# Substitutions in a nanobody against 4a-hydroxytetrahydrobiopterin dehydratase

Target, from Brevundimonas (possibly one domain of the enzyme): MVQPIPPSDIADAVAALEHWRYDPERRAIHRSLVFPGFVQALAAMVEIGFAAERANHHPEWFNVYDRLDIWLTTHDADGLSEKDLDLARSVDRLVAGRLATA

Starting nanobody (VHH): QVKLQQSGGGLVQPGGSLRLSCAASESISSSYEMGWYRQAPGNQRELVATIYSDGLTFYADSVKGRFTISRDNAKNTVYLQMNNLEPGDTAVYYCNLYIISRRAPPGDYWGQGTQVTVSS

The predicted pose of the binder on its target:
């Protein structure tokens, strides 16, 4: 059974993540990614998909062309768990150096 | 475009208090976080305190127990009450509003900055 992060610890846990922000409406952490184009976004989604499958923990996400929005949450925890934080760190490693420059 | 107007700040002696304000130009219906970062000369900007749209708050370890963040929804304004100020709190304080939208890029808005100086 996955242990939820207590509500009083959510802000501290999310603050430890450089690129993720808390979304109270979804009880999730969120990151918006912009890639050089659609192919790079799709390739990243495939790689994230494999990482999610290995972790048995899957994102909720939205892709339009070169943009990918990822929400991570744990339904069994009705909010955040360590699985969300772990997958967030995996996503950050996978996309490092692959995003469009500002 | 949301604009943020900061007020407050100034020079205060150690142990003193200041209150910072940050007013958003419009109400925000989406998920958001709003709060303060600070930057001292030669340092990177660091998160100080934030309040989320559901009322959850965060404080950096260095300010816990001394600073309090609060919100007045009618005025679209957040406040940072800074008590028992120390010389290490000296910095430019920047208000930040970050808005998460379902199908649009997030909004990331910054205030103009307010100097806080804690000195004898």
């Amino acid at each position: 059974m996955v242990q939820p992060i207590p509500p009083s610890d959510i802000a501290d846990a999310v603050a430890a993540l450089e690129h993720w922000r808390y979304d109270p409406e979804r009880r999730a952490i969120h990151r918006s990614l912009v890639f050089p184009g659609f192919v790079q976004a799709l390739a990243a989604m495939v790689e994230i998909g494999f990482a999610a499958e290995r972790a048995n923990h899957h994102p909720e996400w939205f892709n339009v062309y070169d943009r990918l929005d990822i929400w991570l949450t744990t339904h069994d925890a009705d909010g955040l768990s360590e699985k969300d934080l772990d997958l967030a760190r995996s996503v950050d490693r996978l996309v490092a150096g692959r995003l469009a420059t500002a | 475009q949301v604009k943020l107007q900061q007020s407050g700040g100034g020079l205060v002696q150690p142990g003193g208090s200041l209150r910072l304000s940050c007013a958003a130009s419009e109400s925000i219906s989406s998920s958001y976080e709003m709060g303060w970062y600070r930057q001292a000369p030669g340092n990177q900007r660091e998160l100080v305190a934030t309040i989320y749209s559901d009322g959850l708050t965060f404080y950096a370890d260095s300010v816990k127990g001394r600073f309090t963040i609060s919100r007045d929804n009618a005025k679209n304004t957040v406040y940072l009450q800074m008590n028992n100020l120390e010389p290490g709190d000296t910095a430019v304080y920047y208000c930040n509003l970050y808005i998460i939208s379902r199908r649009a890029p997030p909004g990331d808005y910054w205030g103009q900055g307010t100097q806080v100086t804690v000195s004898s």

The modelled site included a helical patch on the target around Ile10 to Ala15, a charge-rich stretch from Arg21 to Arg26, and a strand surface bearing His30, Ser32, Phe62, Arg67 and Trp71. Broadly, the binder's CDR2 covered the helical patch, CDR1 met the charged stretch, and CDR3 lay across the strands.

All structures and binding outcomes here were computed, with no experimental measurements behind them. Each candidate was made from, and compared with, the best design at that point, called the parent. Numbering is sequential along each chain and follows no antibody scheme.

## Ser31Asn, Phe58Trp and Tyr98Phe

When Ser31Asn, Phe58Trp and Tyr98Phe were introduced, the predicted complex was far weaker. In the parent, CDR1 Ser31 hydrogen-bonded to target Asp23 and the Glu25 backbone, CDR2 Phe58 covered the helical patch, and CDR3 Tyr98 lay against target Arg21. The candidate could not be placed reliably, leaving the responsible substitution unclear.

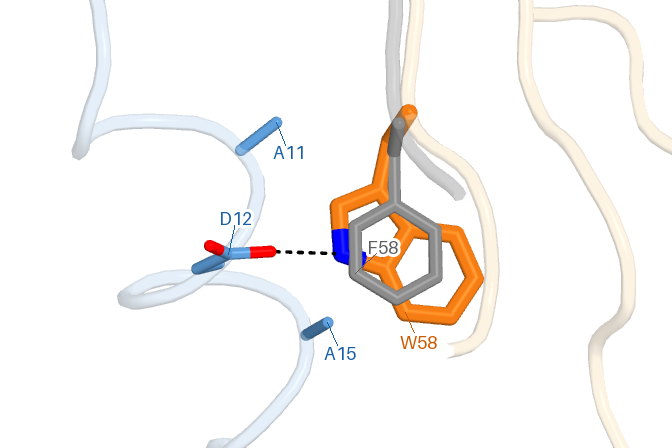
Phe58Trp beside target Ala11, Asp12 and Ala15, with the old side chain gray, the new one orange and target residues blue. In every panel, a dashed line is a polar contact in that particular model; only those that persist from model to model count as bonds in the text.

## Tyr52Ala

With Tyr52Ala in the binder, binding was predicted to stay about the same, and the parent was kept. This CDR2 position exchanged contact with target Tyr22 for Pro24. Binder Phe58 lost part of its helix contact, while binder Glu33 and Tyr37 gained hydrogen bonds to the target's Tyr22 backbone and Arg21, respectively. These shifts may have offset the missing ring.

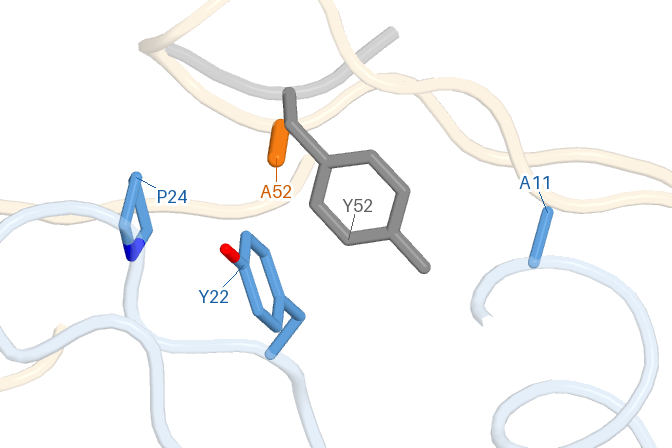
Tyr52Ala with target Ala11, Tyr22 and Pro24.

## Ser30Gly, Arg103Tyr and Asp108Glu

Against the parent, the candidate with Ser30Gly, Arg103Tyr and Asp108Glu won on predicted affinity, and all three were carried forward. Position 30 in CDR1 still only grazed target Glu25. In CDR3, Tyr103 kept the arginine's contact with target Phe62 and its backbone hydrogen bond to Arg67.

Asp108 had lacked a steady partner, whereas Glu108, longer by one methylene, formed a salt bridge with target Arg21. That reach plausibly helped, although no substitution was tested alone.

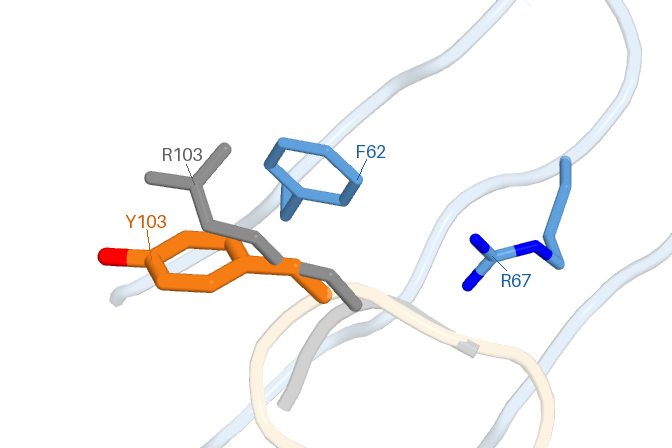
Arg103Tyr with target Phe62 and Arg67.

## Pro105Phe

Applied to the new parent, Pro105Phe strongly disfavored predicted binding. Phenylalanine still met target Arg67, but binder Tyr103 lost its hold on target Phe62 and Arg67, and binder Arg102 stopped resting against target Arg26. Proline restricts the backbone and may have held CDR3 in a shape that supported those contacts.

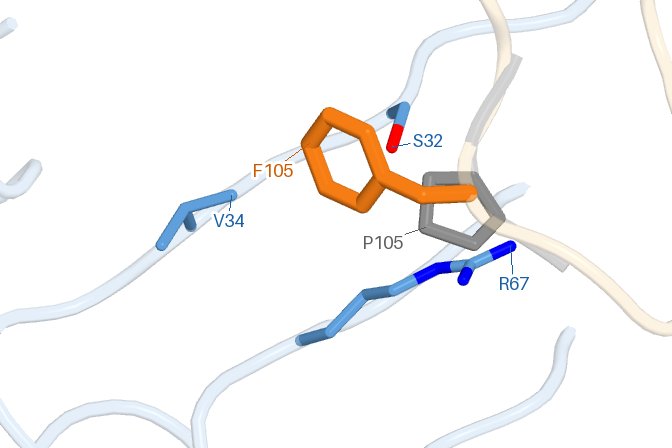
Pro105Phe with target Ser32, Val34 and Arg67.

## Tyr52Asn, Thr57Asp and Pro105His

When Tyr52Asn, Thr57Asp and Pro105His were combined, the modelled complex was much weaker. In CDR2, Asn52 only brushed target Tyr22, where tyrosine had packed, and position 57 remained at the margin of target Ala11. His105 lost the proline's contact with target Arg67. Hydrogen bonds to target Arg21 and His30 appeared elsewhere but apparently could not repay the losses, which extended to target Ile10 and Glu25.

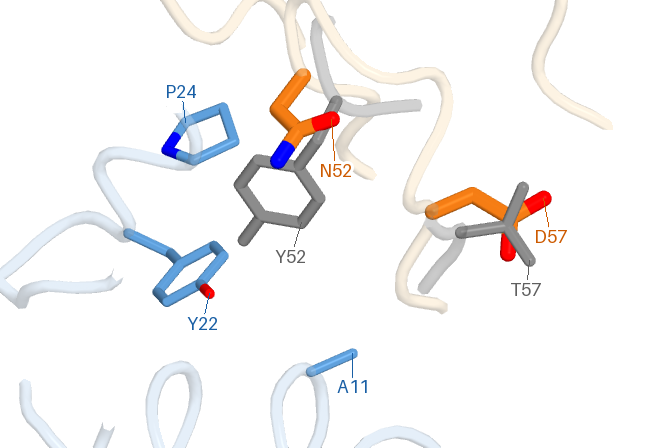
Tyr52Asn and Thr57Asp with target Ala11, Tyr22 and Pro24.

## Gly30Leu, Tyr103His and Ala104Thr

Introducing Gly30Leu, Tyr103His and Ala104Thr was predicted to weaken binding. Position 30 lost its faint contact with target Glu25, His103 kept the tyrosine's contacts with target Phe62 and Arg67, and position 104 still skimmed Arg67. Such similar contacts did not explain the decline.

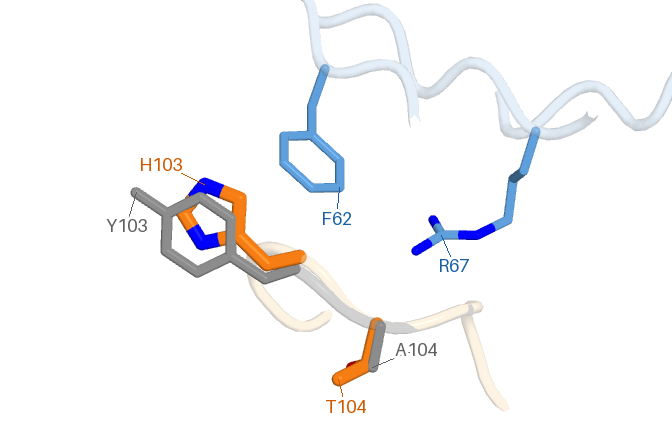
Tyr103His and Ala104Thr with target Phe62 and Arg67.

## Tyr52Asn, Ile100Ala and Glu108Asp

Against the parent, the candidate with Tyr52Asn, Ile100Ala and Glu108Asp lost heavily on predicted affinity. No dependable model of the complex emerged. Each substitution shortened an engaged side chain: Tyr52 had met target Tyr22, Ile100 in CDR3 had nestled against target Asp23, His30 and Trp71, and Glu108 had paired with target Arg21. Their effects could not be separated.

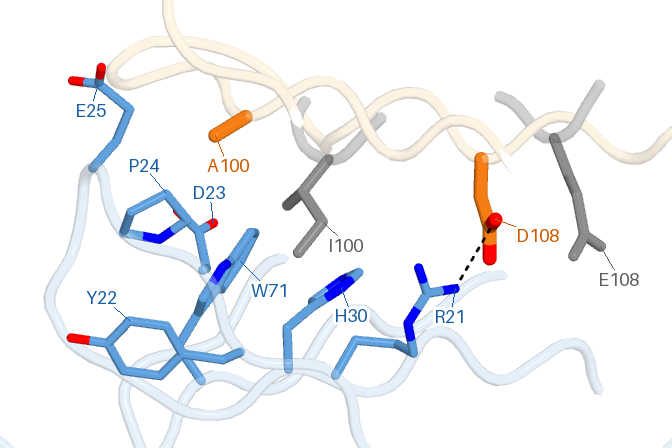
Ile100Ala and Glu108Asp with target residues including Arg21, Asp23, His30 and Trp71.

## Ala104Arg

Applied to the parent, Ala104Arg was neutral for predicted binding and was not kept. Both side chains made only glancing contact with target Arg67. This CDR3 position probably had enough solvent around it to accommodate a long, charged residue.

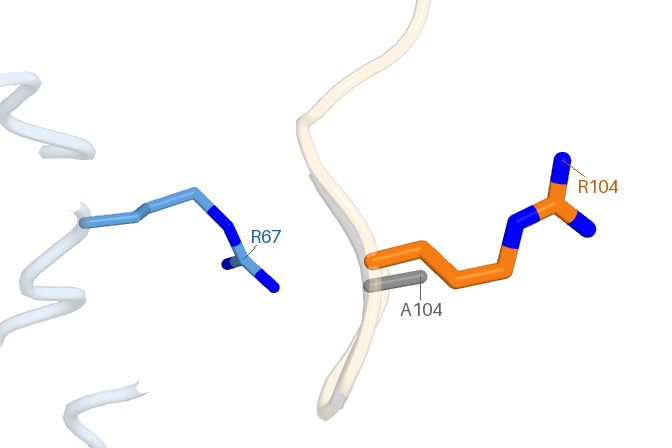
Ala104Arg with target Arg67.

## Ser31Asp

When Ser31Asp was introduced, the predicted complex was far weaker and its geometry uncertain. Serine had hydrogen-bonded to target Asp23 and the Glu25 backbone. Aspartate ordinarily cannot donate a side-chain hydrogen bond, and its negative charge probably suited these acidic neighbors poorly.

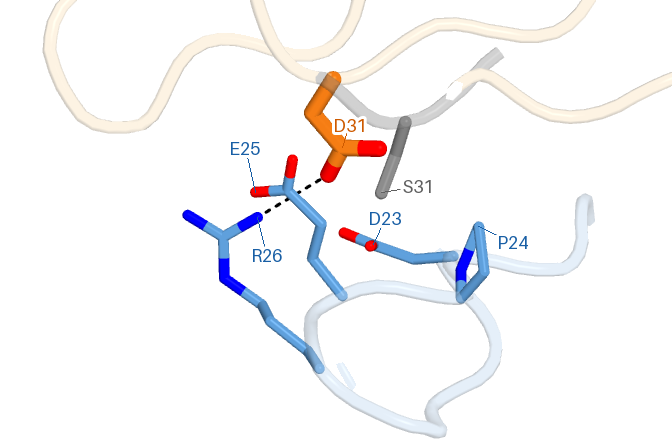
Ser31Asp with target Asp23, Pro24, Glu25 and Arg26.

## Ile100Lys

With Ile100Lys in the binder, binding was expected to weaken sharply, and no convincing bound arrangement was found. Although target Asp23 offered an opposite charge, isoleucine had also packed against the rings of target His30 and Trp71. A flexible, charged lysine may have fitted there badly or paid too much to shed its water.

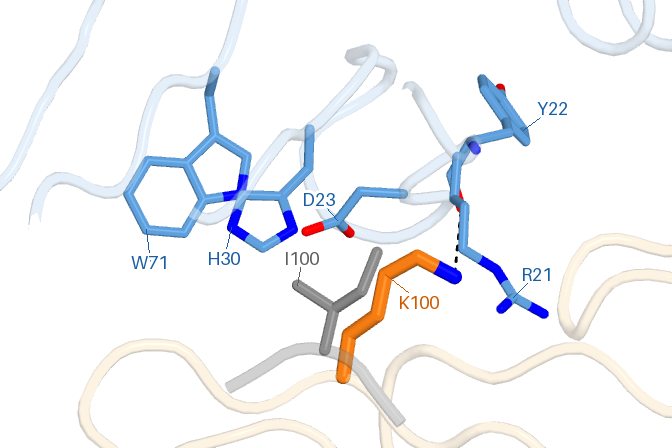
Ile100Lys with target Arg21, Tyr22, Asp23, His30 and Trp71.

## Tyr52Ile

Against the parent, the Tyr52Ile candidate lost by a wide margin on computed affinity. Isoleucine kept contact with target Tyr22 and added Pro24, but binder Leu56 lost its own contact with Tyr22. Since alanine had been tolerated here in the starting design, the likelier problem was the branched side chain disturbing CDR2 packing, rather than removal of the ring.

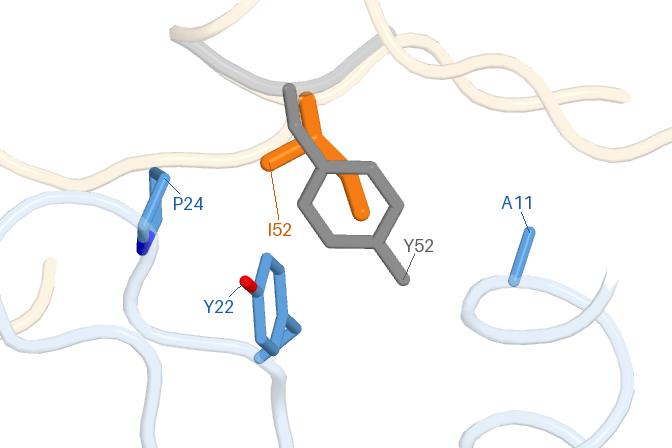
Tyr52Ile with target Ala11, Tyr22 and Pro24.

## Ile100Leu, Tyr103Asn and Pro106Ile

Applied together, Ile100Leu, Tyr103Asn and Pro106Ile greatly disfavored predicted binding, leaving the binder's placement unresolved. In the parent, Ile100 had met target Asp23, His30 and Trp71, Tyr103 had leaned on target Phe62, and Pro106 had sat against target Ser32. Changing branching, ring surface and backbone restraint at once may have spoiled the fit of CDR3.

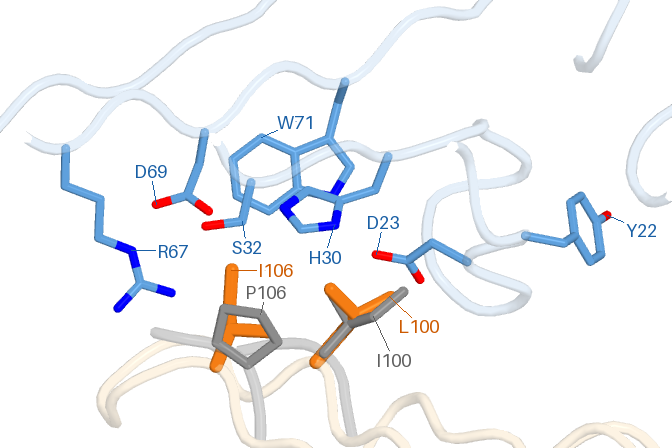
Ile100Leu and Pro106Ile with target residues including Asp23, His30, Ser32 and Trp71.

## Phe58Ile

When Phe58Ile was introduced, the modelled complex was weaker. Isoleucine retained target Ala11 and Ala15 as partners but traded Asp12 for Val14. A flat aromatic ring probably covered this helix face better than a smaller, branched hydrocarbon did.

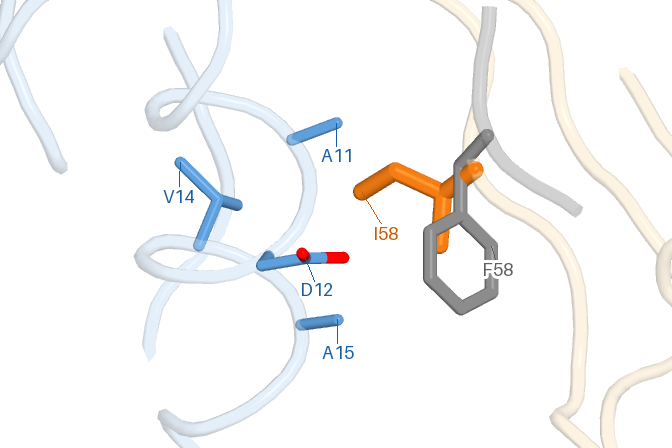
Phe58Ile with target Ala11, Asp12, Val14 and Ala15.

## Thr57Leu, Arg102Phe and Pro105Asp

Introducing Thr57Leu, Arg102Phe and Pro105Asp was predicted to weaken binding severely. Position 57 stayed peripheral, Phe102 removed a positive charge near target Arg26 and added contact with Trp71, and Asp105 formed a salt bridge with target Arg67.

Despite these attractive local changes, binder Tyr103 lost its contacts with target Phe62 and Arg67, just as with Pro105Phe. The repetition suggested a cost to removing the proline, although the other substitutions may have contributed.

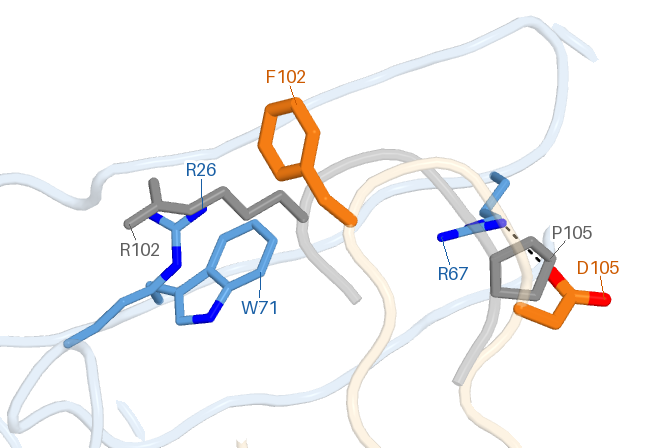
Arg102Phe and Pro105Asp with target Arg26, Arg67 and Trp71.

## Asp54Ala, Leu56Val and Tyr98His

The candidate with Asp54Ala, Leu56Val and Tyr98His fell far behind the parent on predicted affinity. In CDR2, Asp54 had touched target Pro24 and Leu56 had spanned target Ile10, Ala11 and Tyr22, while Tyr98 in CDR3 had flanked target Arg21. The smaller replacements may have left gaps, but there was no trustworthy structure to confirm this.

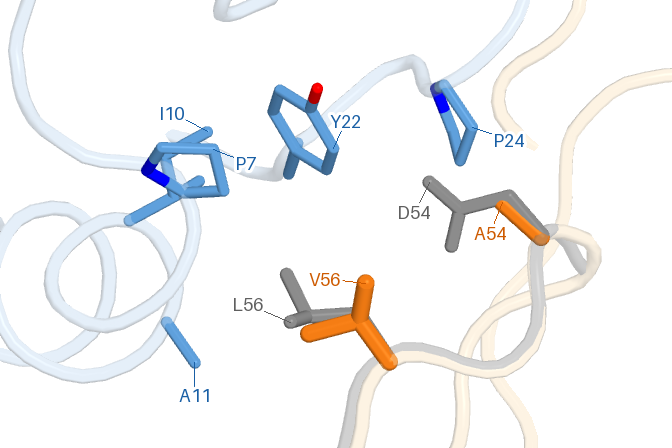
Leu56Val and Asp54Ala, laid onto the earlier design's pose, with target Pro7, Ile10, Ala11, Tyr22 and Pro24.

## Ser31His

Applied to the parent, Ser31His strongly disfavored modelled binding and gave no well-defined complex. Histidine can form hydrogen bonds, but its ring was probably too bulky to reproduce those of serine with target Asp23 and the Glu25 backbone. The asparagine and aspartate candidates were also consistent with a need for a small hydroxyl side chain.

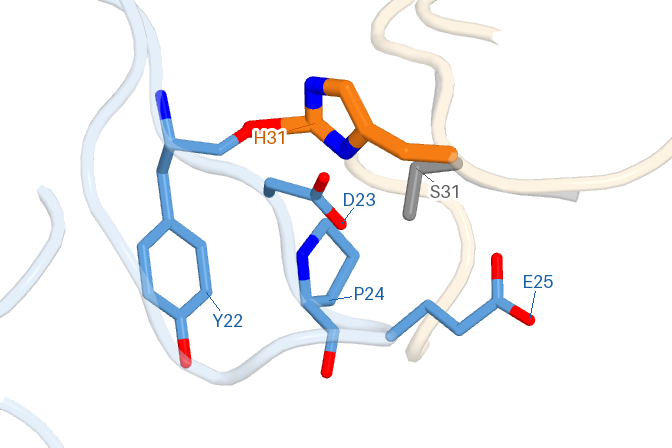
Ser31His with target Tyr22, Asp23, Pro24 and Glu25.

## Ser101Arg

When Ser101Arg was introduced, the predicted complex was tighter, and the candidate became the parent. Both residues at this CDR3 position scarcely reached target Trp71, and the backbone hydrogen bond from binder Tyr103 to target Arg67 disappeared. The contacts did not account for the gain.

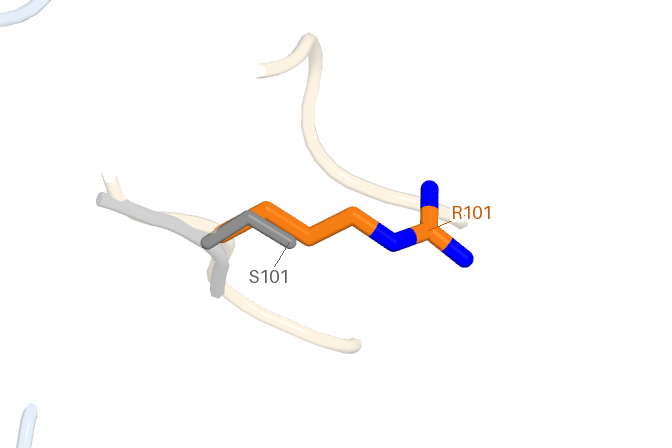
Ser101Arg, with no target residue close enough to be drawn.

## Phe58Tyr

With Phe58Tyr added to that parent, binding was predicted to improve, and the substitution was kept. Tyrosine covered target Ala11, Asp12 and Ala15 as phenylalanine had. It preserved the ring that isoleucine lacked, and its hydroxyl may have suited a partly exposed edge, although no new hydrogen bond was seen.

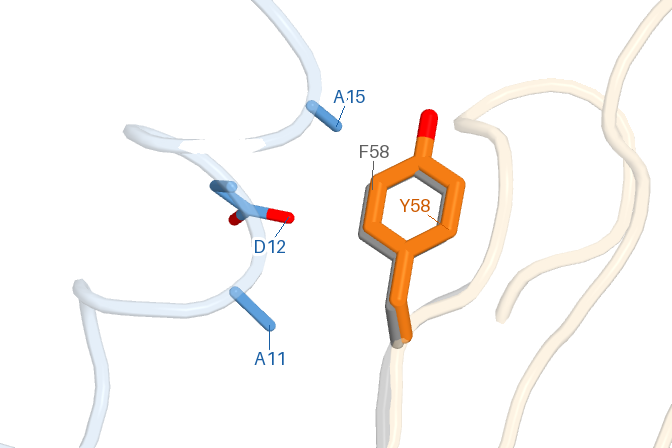
Phe58Tyr with target Ala11, Asp12 and Ala15.

## Final design: Ser30Gly, Phe58Tyr, Ser101Arg, Arg103Tyr and Asp108Glu

Best design overall: QVKLQQSGGGLVQPGGSLRLSCAASESISGSYEMGWYRQAPGNQRELVATIYSDGLTYYADSVKGRFTISRDNAKNTVYLQMNNLEPGDTAVYYCNLYIIRRYAPPGEYWGQGTQVTVSS

This design was predicted to bind far better than the starting nanobody, and its interface was modelled with confidence.

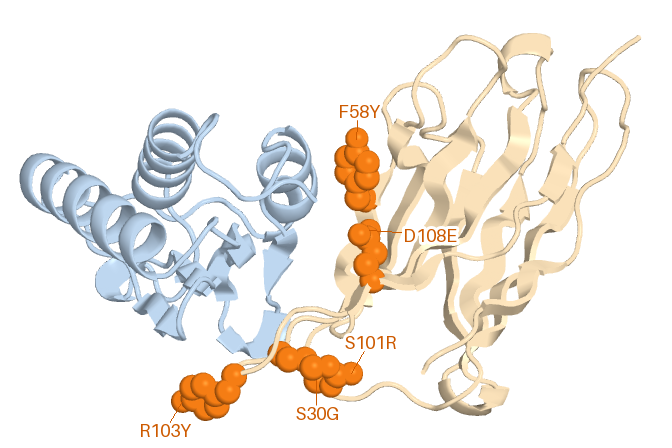
The final complex, with the target pale blue, the binder pale orange and side chains that differ from the start as orange spheres.

## What the predictions favored against this target

At the helical patch, the predictions favored binder Leu56 against target Ile10, Ala11 and Tyr22, and a ring at binder position 58, preferably tyrosine. Framework Lys64 paired with target Asp12 nearby. At the charged stretch, they favored a small hydrogen-bonding serine at binder position 31, with binder Glu33 and Glu108 salt-bridged to target Arg21 and binder Tyr98 alongside. Glu33 and Lys64 were never varied.

Across the strands, the preferred CDR3 had hydrophobic Ile100, Tyr103 against target Phe62, and prolines at 105 and 106. Arginine helped at binder position 101 for unexplained reasons and was tolerated at 104.

The predictions argued against larger or acidic residues at binder position 31, isoleucine at 52 or 58, lysine at 100, and replacing Pro105, even when the replacement made a salt bridge. Shortening several engaged side chains together also fared poorly.